# A nanobody against an archaeal peptidylprolyl isomerase

The target is an archaeal peptidylprolyl isomerase, or possibly one domain of it. Enzymes of this kind speed the cis–trans interconversion of the peptide bond preceding proline.

Target sequence: MNKLISAEASHILVASKGEAVTIRNHIINAKKPLKEFEKRARKHSTCPSARRGGDLGKFGKGQMAAGFEIAVKKMEVGTVSEPVKTRYGHHLIWLHSRID

Starting nanobody (VHH, 114 residues): DVQLQESGGGLVQAGGSLRLSCAASGSTSSVYLMGWWRQAPGKEREFVARILFGGDTKLADSVKGRFTISIDSAENTLALQMNRLKPEDTAVYYCFAKSRRQYWGQGTQVTVSS

Structure prediction before any mutation:
């Protein structure tokens, strides 16, 4: 059972799952996926972090919405998630590091 | 960079109310989380409340039902309404903001007399 202490991640928040899937496909097929992720975050994300390419920095347990943190616990470092639903819409998460 | 300035602390009798404010200035456009932490003498700094950019709030169990966190996005001002205060709420209260980086205010003293 994974216990999250802290993580460093970026995300893209969009209203629809379809939009999230389309954006994810562009990211995973890009020559430089992280750069594409950051570009798409600046263009499409509705979170204030969009201004910094979706970068949330390092955060601890309890700082993010519960659904977001559950997804982060399950991800492999250096990957982009499938769309993750929260009350805010759909997230694409790029996990930079995790301490658990 | 983000600068945080707390106000509204002071001395209040048990059962009373206080409203803390925190003004944020500087590079605030990427801040996605604001909140309050507190530190009592001889104790570690502990979480009190936070609000996410979309309005999602979380409060510590010890203050649920008594404290309310809110934000005035037009003024970039975070507030903590503290009702039915108890002596155990006595602490220095720190405003907190998060973007890629974390920012802390200088703190404001809240003292609740019995």
């Amino acid at each position: 059972m994974n216990k999250l202490i802290s993580a460093e991640a970026s995300h893209i928040l969009v209203a629809s799952k379809g939009e999230a899937v389309t954006i994810r496909n562009h990211i995973i097929n890009a020559k430089k996926p992280l750069k594409e992720f950051e570009k798409r975050a600046r263009k499409h994300s509705t979170c204030p972090s969009a201004r910094r390419g979706g970068d949330l920095g390092k955060f601890g347990k309890g700082q993010m919405a519960a659904g977001f943190e559950i997804a982060v616990k399950k991800m492999e470092v250096g990957t982009v998630s499938e769309p993750v639903k929260t009350r805010y819409g759909h997230h694409l998460i790029w996990l930079h590091s995790r301490i658990d | 960079d983000v600068q945080l300035q707390e106000s509204g602390g002071g001395l209040v009798q048990a059962g009373g109310s206080l409203r803390l404010s925190c003004a944020a200035s500087g590079s605030t456009s990427s801040v996605y989380l604001m909140g309050w932490w507190r530190q009592a003498p001889g104790k570690e700094r502990e979480f009190v409340a936070r609000i996410l950019f979309g309005g999602d709030t979380k409060l510590a169990d010890s203050v649920k039902g008594r404290f309310t966190i809110s934000i005035d996005s037009a003024e970039n001002t975070l507030a903590l309404q503290m009702n039915r205060l108890k002596p155990e709420d006595t602490a220095v209260y720190y405003c907190f903001a998060k973007s890629r980086r974390q920012y802390w205010g200088q703190g404001t003293q809240v003292t609740v007399s019995s």

The site on the target spans a short helical region around Pro48, strand residues including Leu13 and Leu56 to Phe59, and the loops carrying Gly62 to Ala65 and Arg87 and Tyr88. Numbering runs sequentially along each chain and follows no antibody scheme.

In the starting design, CDR1 sets Tyr32 against the target's Pro48, Leu56 and Met64, and Leu33 against its Gln63. CDR2 reaches the target's Gln63 with Arg50, its Pro48 region with Phe53, and its Arg87 and Tyr88 with Asp56. In CDR3, Lys98 hydrogen-bonds to the backbone of the target's Leu56 and Lys58, while Arg100 forms a salt bridge with its Asp55.

All structures and binding outcomes described here come from computation, not from experiment. Each round is compared with the parent, meaning the best design up to that point.

## The CDR3 edge and the Tyr88 contact

Round 1 introduces S99W in CDR3, and the modelled interface deteriorates sharply. The nanobody's Ser99 only grazes the target's Leu56, and with tryptophan there the complex cannot be placed reliably. A large indole ring may be hard to accommodate beside the backbone contacts of the neighbouring Lys98. The starting design remains the parent.

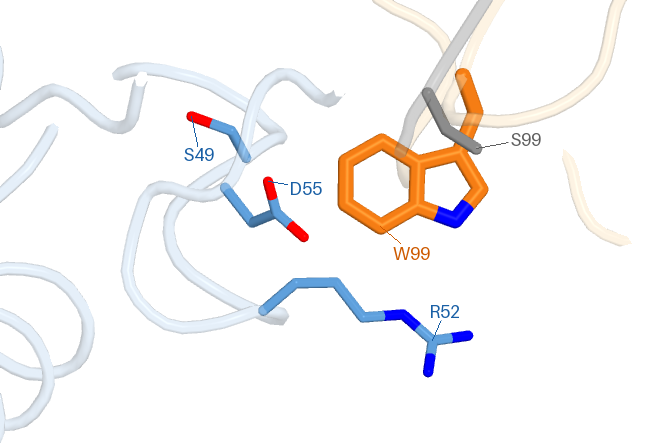
S99W is shown with the old side chain in gray, the new one in orange, and the target's Ser49, Arg52 and Asp55 in blue. Dashes in these pictures mark polar contacts in a single prediction; the discussion ignores those that don't recur across predictions.

With G54E/R100A in round 2, the modelled interface improves. In CDR2, Gly54 hardly meets the target's Tyr88, whereas glutamate has a side chain to rest against it. In CDR3, Ala100 still touches the target's Asp55 but gives up arginine's salt bridge. The bridge from the nanobody's Asp56 to the target's Arg87 also disappears.

Exposed salt bridges often contribute little because water competes for both charges, so the added packing may outweigh their loss. Neither mutation is tested alone, and the credit cannot be divided. Both are carried forward in the new parent.

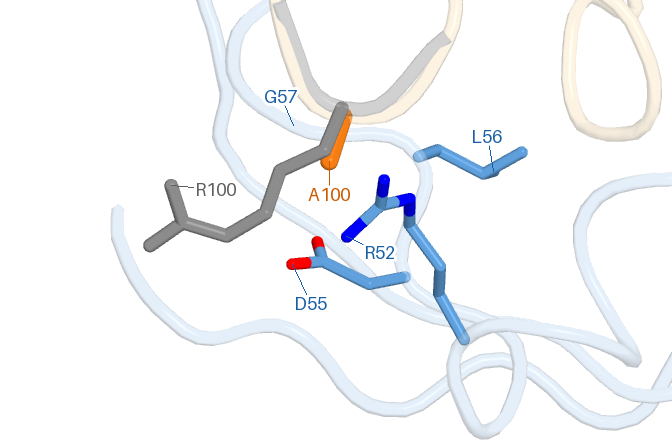
R100A is shown with the target's Arg52, Asp55, Leu56 and Gly57.

## CDR2 and CDR1 across the Gln63 loop and Pro48 patch

Round 3 pairs two CDR2 mutations, L52V/D56F, and the modelled interface deteriorates greatly. In the parent, the nanobody's Leu52 lies against the target's Ala65, while its Asp56 packs against and hydrogen-bonds to the target's Tyr88. The variant has no dependable binding position. Valine shortens one contact and phenylalanine removes the polar side chain from the other, so either could be responsible.

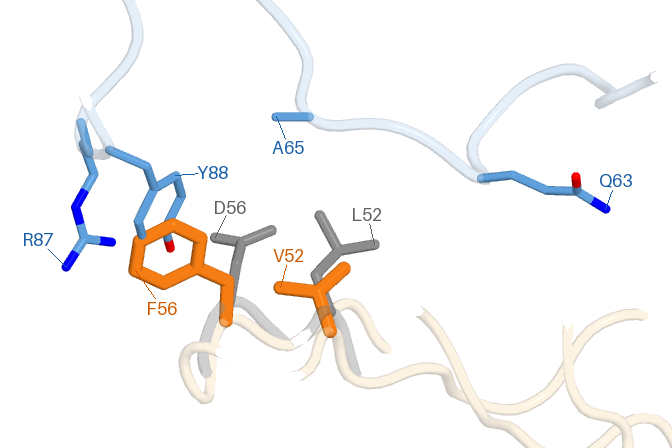
L52V/D56F is overlaid on the parent's pose, with the target's Gln63, Ala65, Arg87 and Tyr88.

R50E/K58R follows in round 4, where the modelled interface deteriorates severely. The nanobody's Arg50 donates hydrogen bonds to the backbone of the target's Gln63 and Met64, and its Lys58 leans on the target's Gly62. After the mutations, no convincing arrangement is found. Glutamate cannot donate to backbone carbonyls and would tend to repel them. That makes it the likelier cause, although the milder lysine-to-arginine change is not isolated.

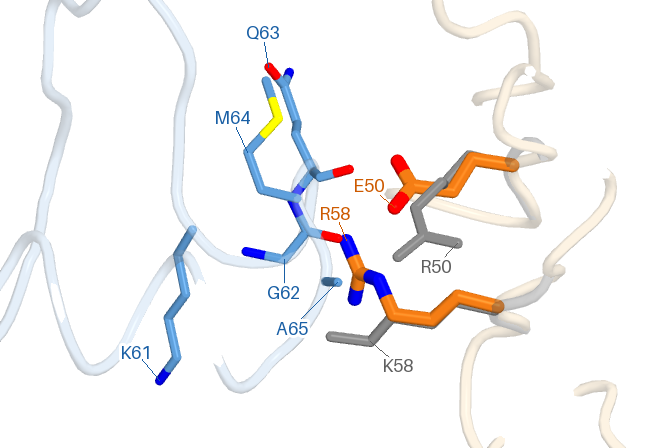
R50E/K58R is superimposed on the parent's pose beside target residues Lys61 to Ala65.

In round 5, F53W/E54D makes the modelled interface deteriorate markedly. Trp53 covers the same target residues as Phe53, namely Leu13, Cys47 and Pro48, and Asp54 keeps the contact with the target's Tyr88. Elsewhere, the nanobody's Tyr32 leaves the target's Pro48, its Asp56 loses a backbone hydrogen bond to Tyr88, and its framework Trp37 comes to touch the target's Gln63. The larger ring or the shorter acid may shift how the whole nanobody sits, even while local contacts survive.

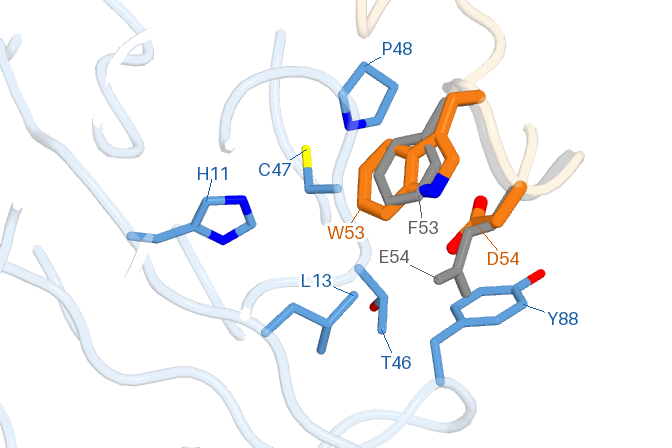
F53W/E54D is shown with the target's His11, Leu13, Thr46, Cys47, Pro48 and Tyr88.

Round 6 tests L33R/R50F, and the modelled interface deteriorates heavily. Leu33 in CDR1 and Arg50 in CDR2 both meet the target's Gln63 in the parent, but the variant's placement is uncertain. Phenylalanine cannot supply arginine's hydrogen bonds, and an arginine introduced at 33 evidently does not make up for them. The separate effects are unresolved.

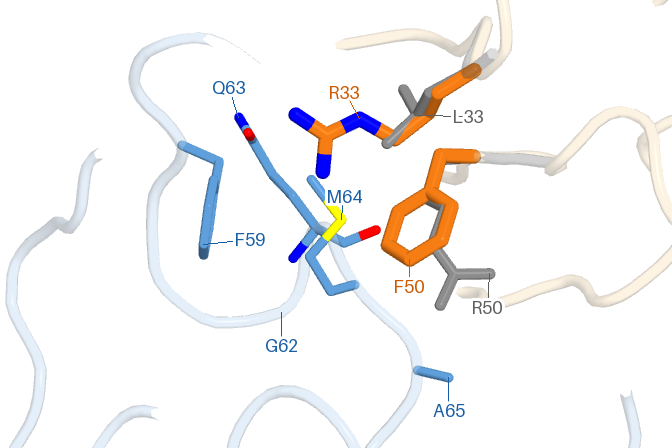
L33R/R50F is laid over the parent's pose, with the target's Phe59 and Gly62 to Ala65.

After Y32F in round 7, the modelled interface is essentially unchanged. The CDR1 ring still sits against the target's Cys47, Pro48, Leu56 and Met64, but without its hydroxyl it loses the hydrogen bond to the Leu56 backbone. The nanobody's Asp56 meanwhile regains its salt bridge to the target's Arg87. Ring packing seems to matter more than the hydroxyl, though the restored bridge could mask a small cost. The parent keeps tyrosine.

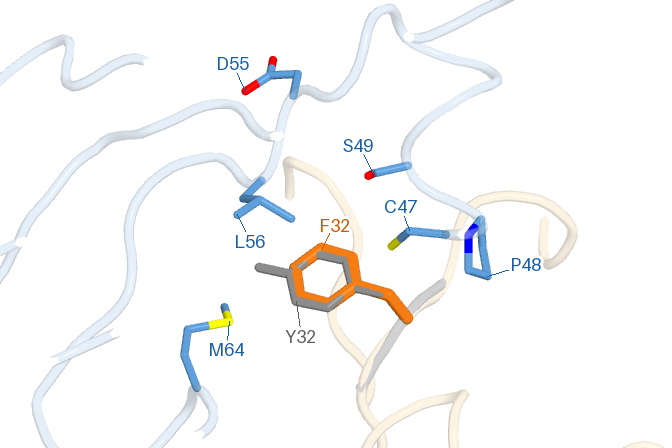
Y32F is shown among the target's Cys47, Pro48, Ser49, Asp55, Leu56 and Met64.

Round 8 makes the single mutation L52Y, and the modelled interface deteriorates substantially. The nanobody's leucine contacts the target's Ala65, while the tyrosine variant yields no trustworthy complex. A long, rigid ring probably fits poorly against this loop. The earlier valine variant is consistent with a need for leucine's particular shape, but it carries a second mutation.

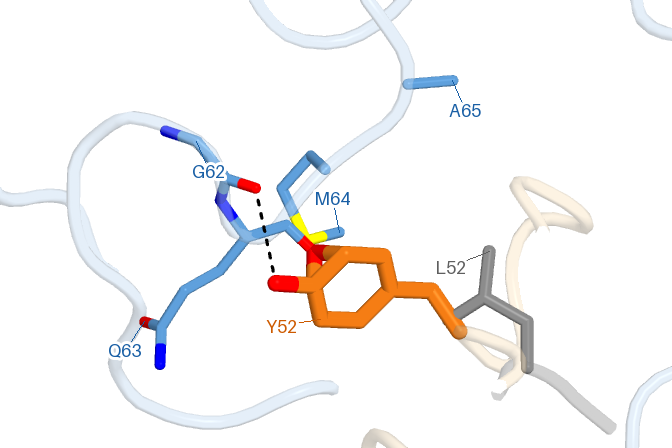
L52Y is shown beside the target's Gly62, Gln63, Met64 and Ala65.

Under L33S in round 9, the modelled interface deteriorates steeply. The nanobody's Leu33 packs against the target's Gln63, and serine leaves the binding position undefined. Although glutamine has a polar tip, its methylene groups offer a surface for nonpolar packing, which a small, polar serine is probably unable to cover.

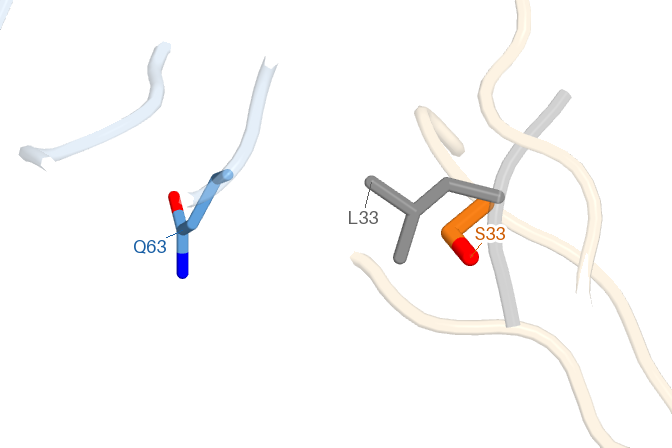
L33S is shown next to the target's Gln63.

## CDR3 and the Gln63 backbone

Round 10 brings S99D, and the modelled interface improves. The nanobody's serine brushes the target's Leu56 and Gly57, and aspartate brushes only Leu56, so direct contacts do not explain the gain. A small, charged residue might steady CDR3 or suit the local electrostatics without tryptophan's bulk, but this is conjecture. Asp99 joins Glu54 and Ala100 in the new parent.

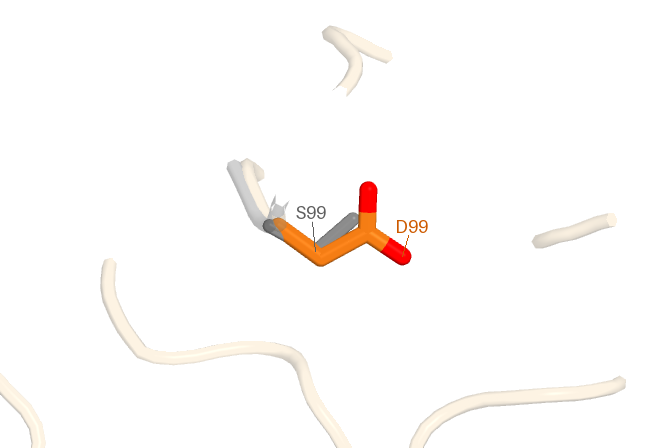
S99D is shown with no target residue near enough to be drawn.

With R50Q in round 11, the modelled interface deteriorates considerably. Gln50 keeps a hydrogen bond to the backbone of the target's Gln63 but loses the one to Met64. The nanobody's Lys58 gains a bond to the target's Gly62 backbone, which does not compensate. Hydrogen bonding alone appears insufficient at position 50, where arginine also supplies length, positive charge and a broad donor group.

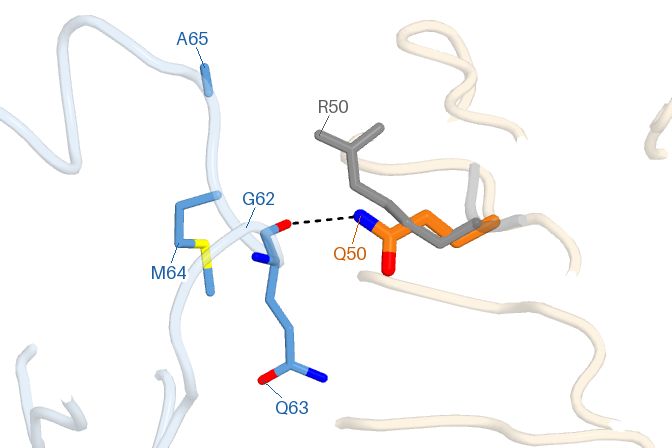
R50Q is shown with target residues Gly62 to Ala65.

## The nonpolar contacts and the target's Tyr88 and Gln63 loops

Round 12 combines F53R/D99Y, and the modelled interface deteriorates drastically. In the parent, Phe53 rests on the target's Leu13, Thr46, Cys47 and Pro48, while Asp99 scarcely reaches its Leu56. The variant cannot be positioned with confidence. Arginine brings charge to a largely nonpolar patch, and tyrosine puts a large ring where tryptophan fares badly in round 1. Either could account for the result.

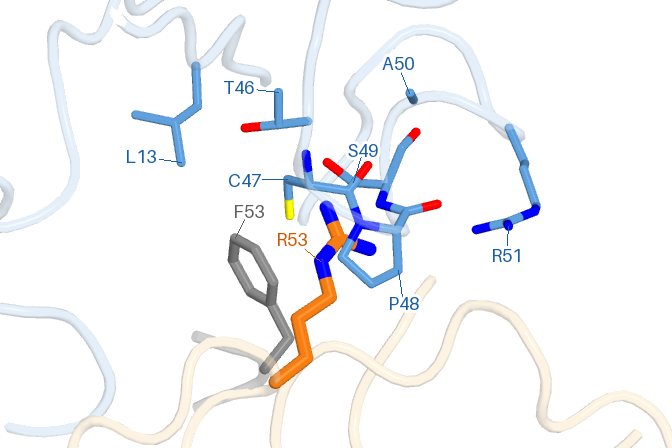
F53R is overlaid on the parent's pose, with the target's Leu13 and Thr46 to Arg51.

D56Y is the mutation in round 13, and the modelled interface deteriorates strongly. The nanobody's Tyr56 spreads over the target's Ala65, Arg87 and Tyr88 and makes a backbone hydrogen bond to Tyr88, but aspartate's side-chain bond to that residue is gone. Touching more of the target does not help here, which suggests a preference for a compact, charged acceptor.

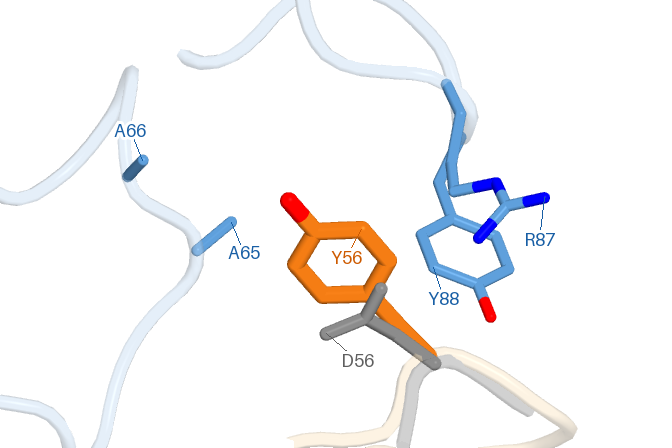
D56Y is shown with the target's Ala65, Ala66, Arg87 and Tyr88.

In round 14, L33E causes the modelled interface to deteriorate sharply. The parent's Leu33 contacts the target's Gln63, whereas the glutamate variant settles into no reliable orientation. Glutamate is much closer to leucine in size than serine is, so filling the space is apparently not enough. Both results point to a need for nonpolar character, and the paired arginine variant agrees.

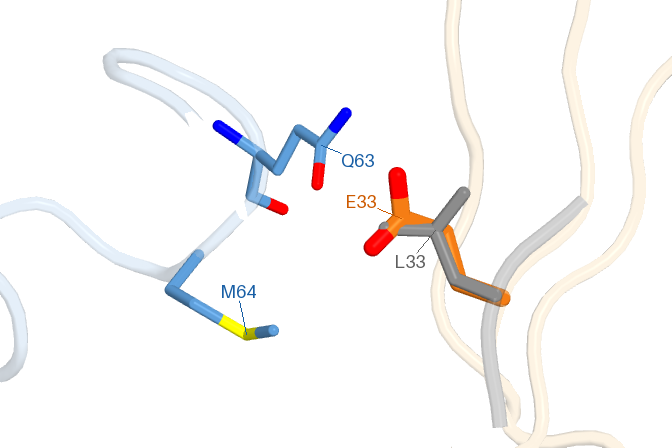
L33E is superimposed on the parent's pose near the target's Gln63 and Met64.

Round 15 tries R50G, and the modelled interface deteriorates greatly. The hydrogen bonds to the backbone of the target's Gln63 and Met64 vanish, and the nanobody's Gly50 makes no lasting contact. Together with the glutamine result, this supports arginine as an anchor on that loop.

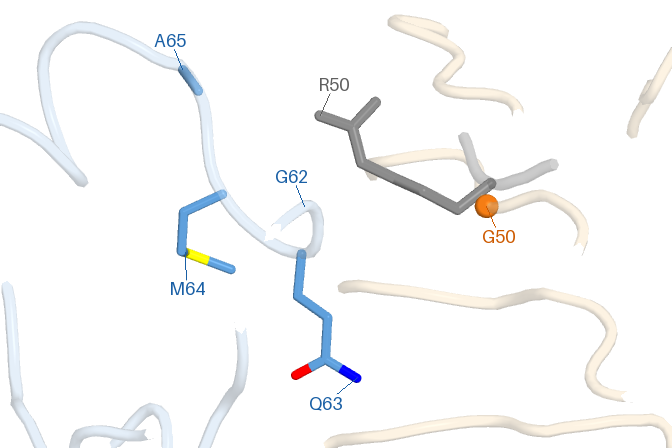
R50G is shown opposite the target's Gly62, Gln63, Met64 and Ala65.

With D56M in round 16, the modelled interface deteriorates severely. Methionine still packs against the target's Tyr88 but no longer hydrogen-bonds to it. The nanobody's Glu54 loses Tyr88, its Arg50 loses the target's Met64 backbone, and its Phe53 moves off the target's Pro48 and picks up His11 and His91. These scattered changes suggest that Asp56 helps hold all of CDR2 in register.

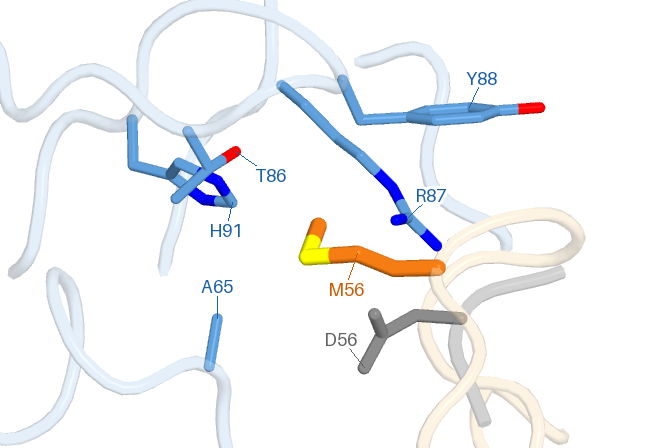
D56M is shown with the target's Ala65, Thr86, Arg87, Tyr88 and His91.

## What the target wants from a binder

The best design is the round 10 variant, carrying G54E/S99D/R100A. Its modelled interface improves greatly on the starting design and is predicted with confidence.

Final sequence: DVQLQESGGGLVQAGGSLRLSCAASGSTSSVYLMGWWRQAPGKEREFVARILFEGDTKLADSVKGRFTISIDSAENTLALQMNRLKPEDTAVYYCFAKDARQYWGQGTQVTVSS

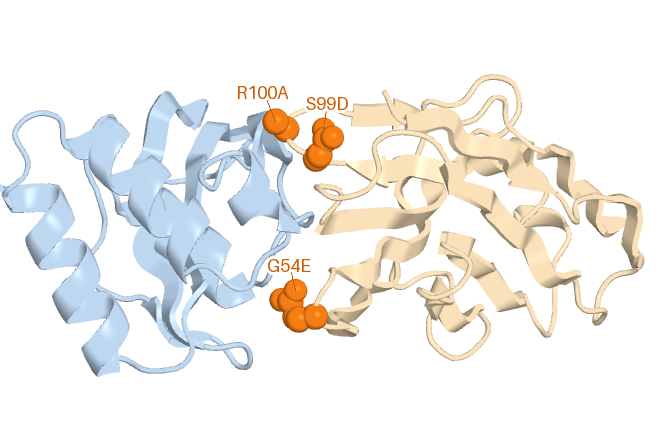
The final complex is shown with the target in pale blue, the nanobody in pale orange, and the side chains that differ from the start as orange spheres.

The predictions favor a nonpolar centre flanked by well-placed hydrogen bonds. The nanobody needs an aromatic ring at 32, where tyrosine and phenylalanine perform alike, and does best with leucines at 33 and 52 against the target's Gln63 to Ala65 loop. Phe53 suits the target's Pro48 patch, although its replacements are tested only in pairs.

The favored polar anchors are Arg50, bonding to the target's Gln63 and Met64 backbone, and Asp56, bonding to its Tyr88. The nanobody's Lys98 also holds the target's Leu56 to Phe59 strand but is never mutated. At the margins, the predictions prefer Asp99, along with Glu54 and Ala100 taken together, and the starting salt bridges appear dispensable.

They disfavor large rings at nanobody positions 52 and 99, polar or charged residues at 33, and every tested replacement of Arg50 or Asp56, even one that adds contacts.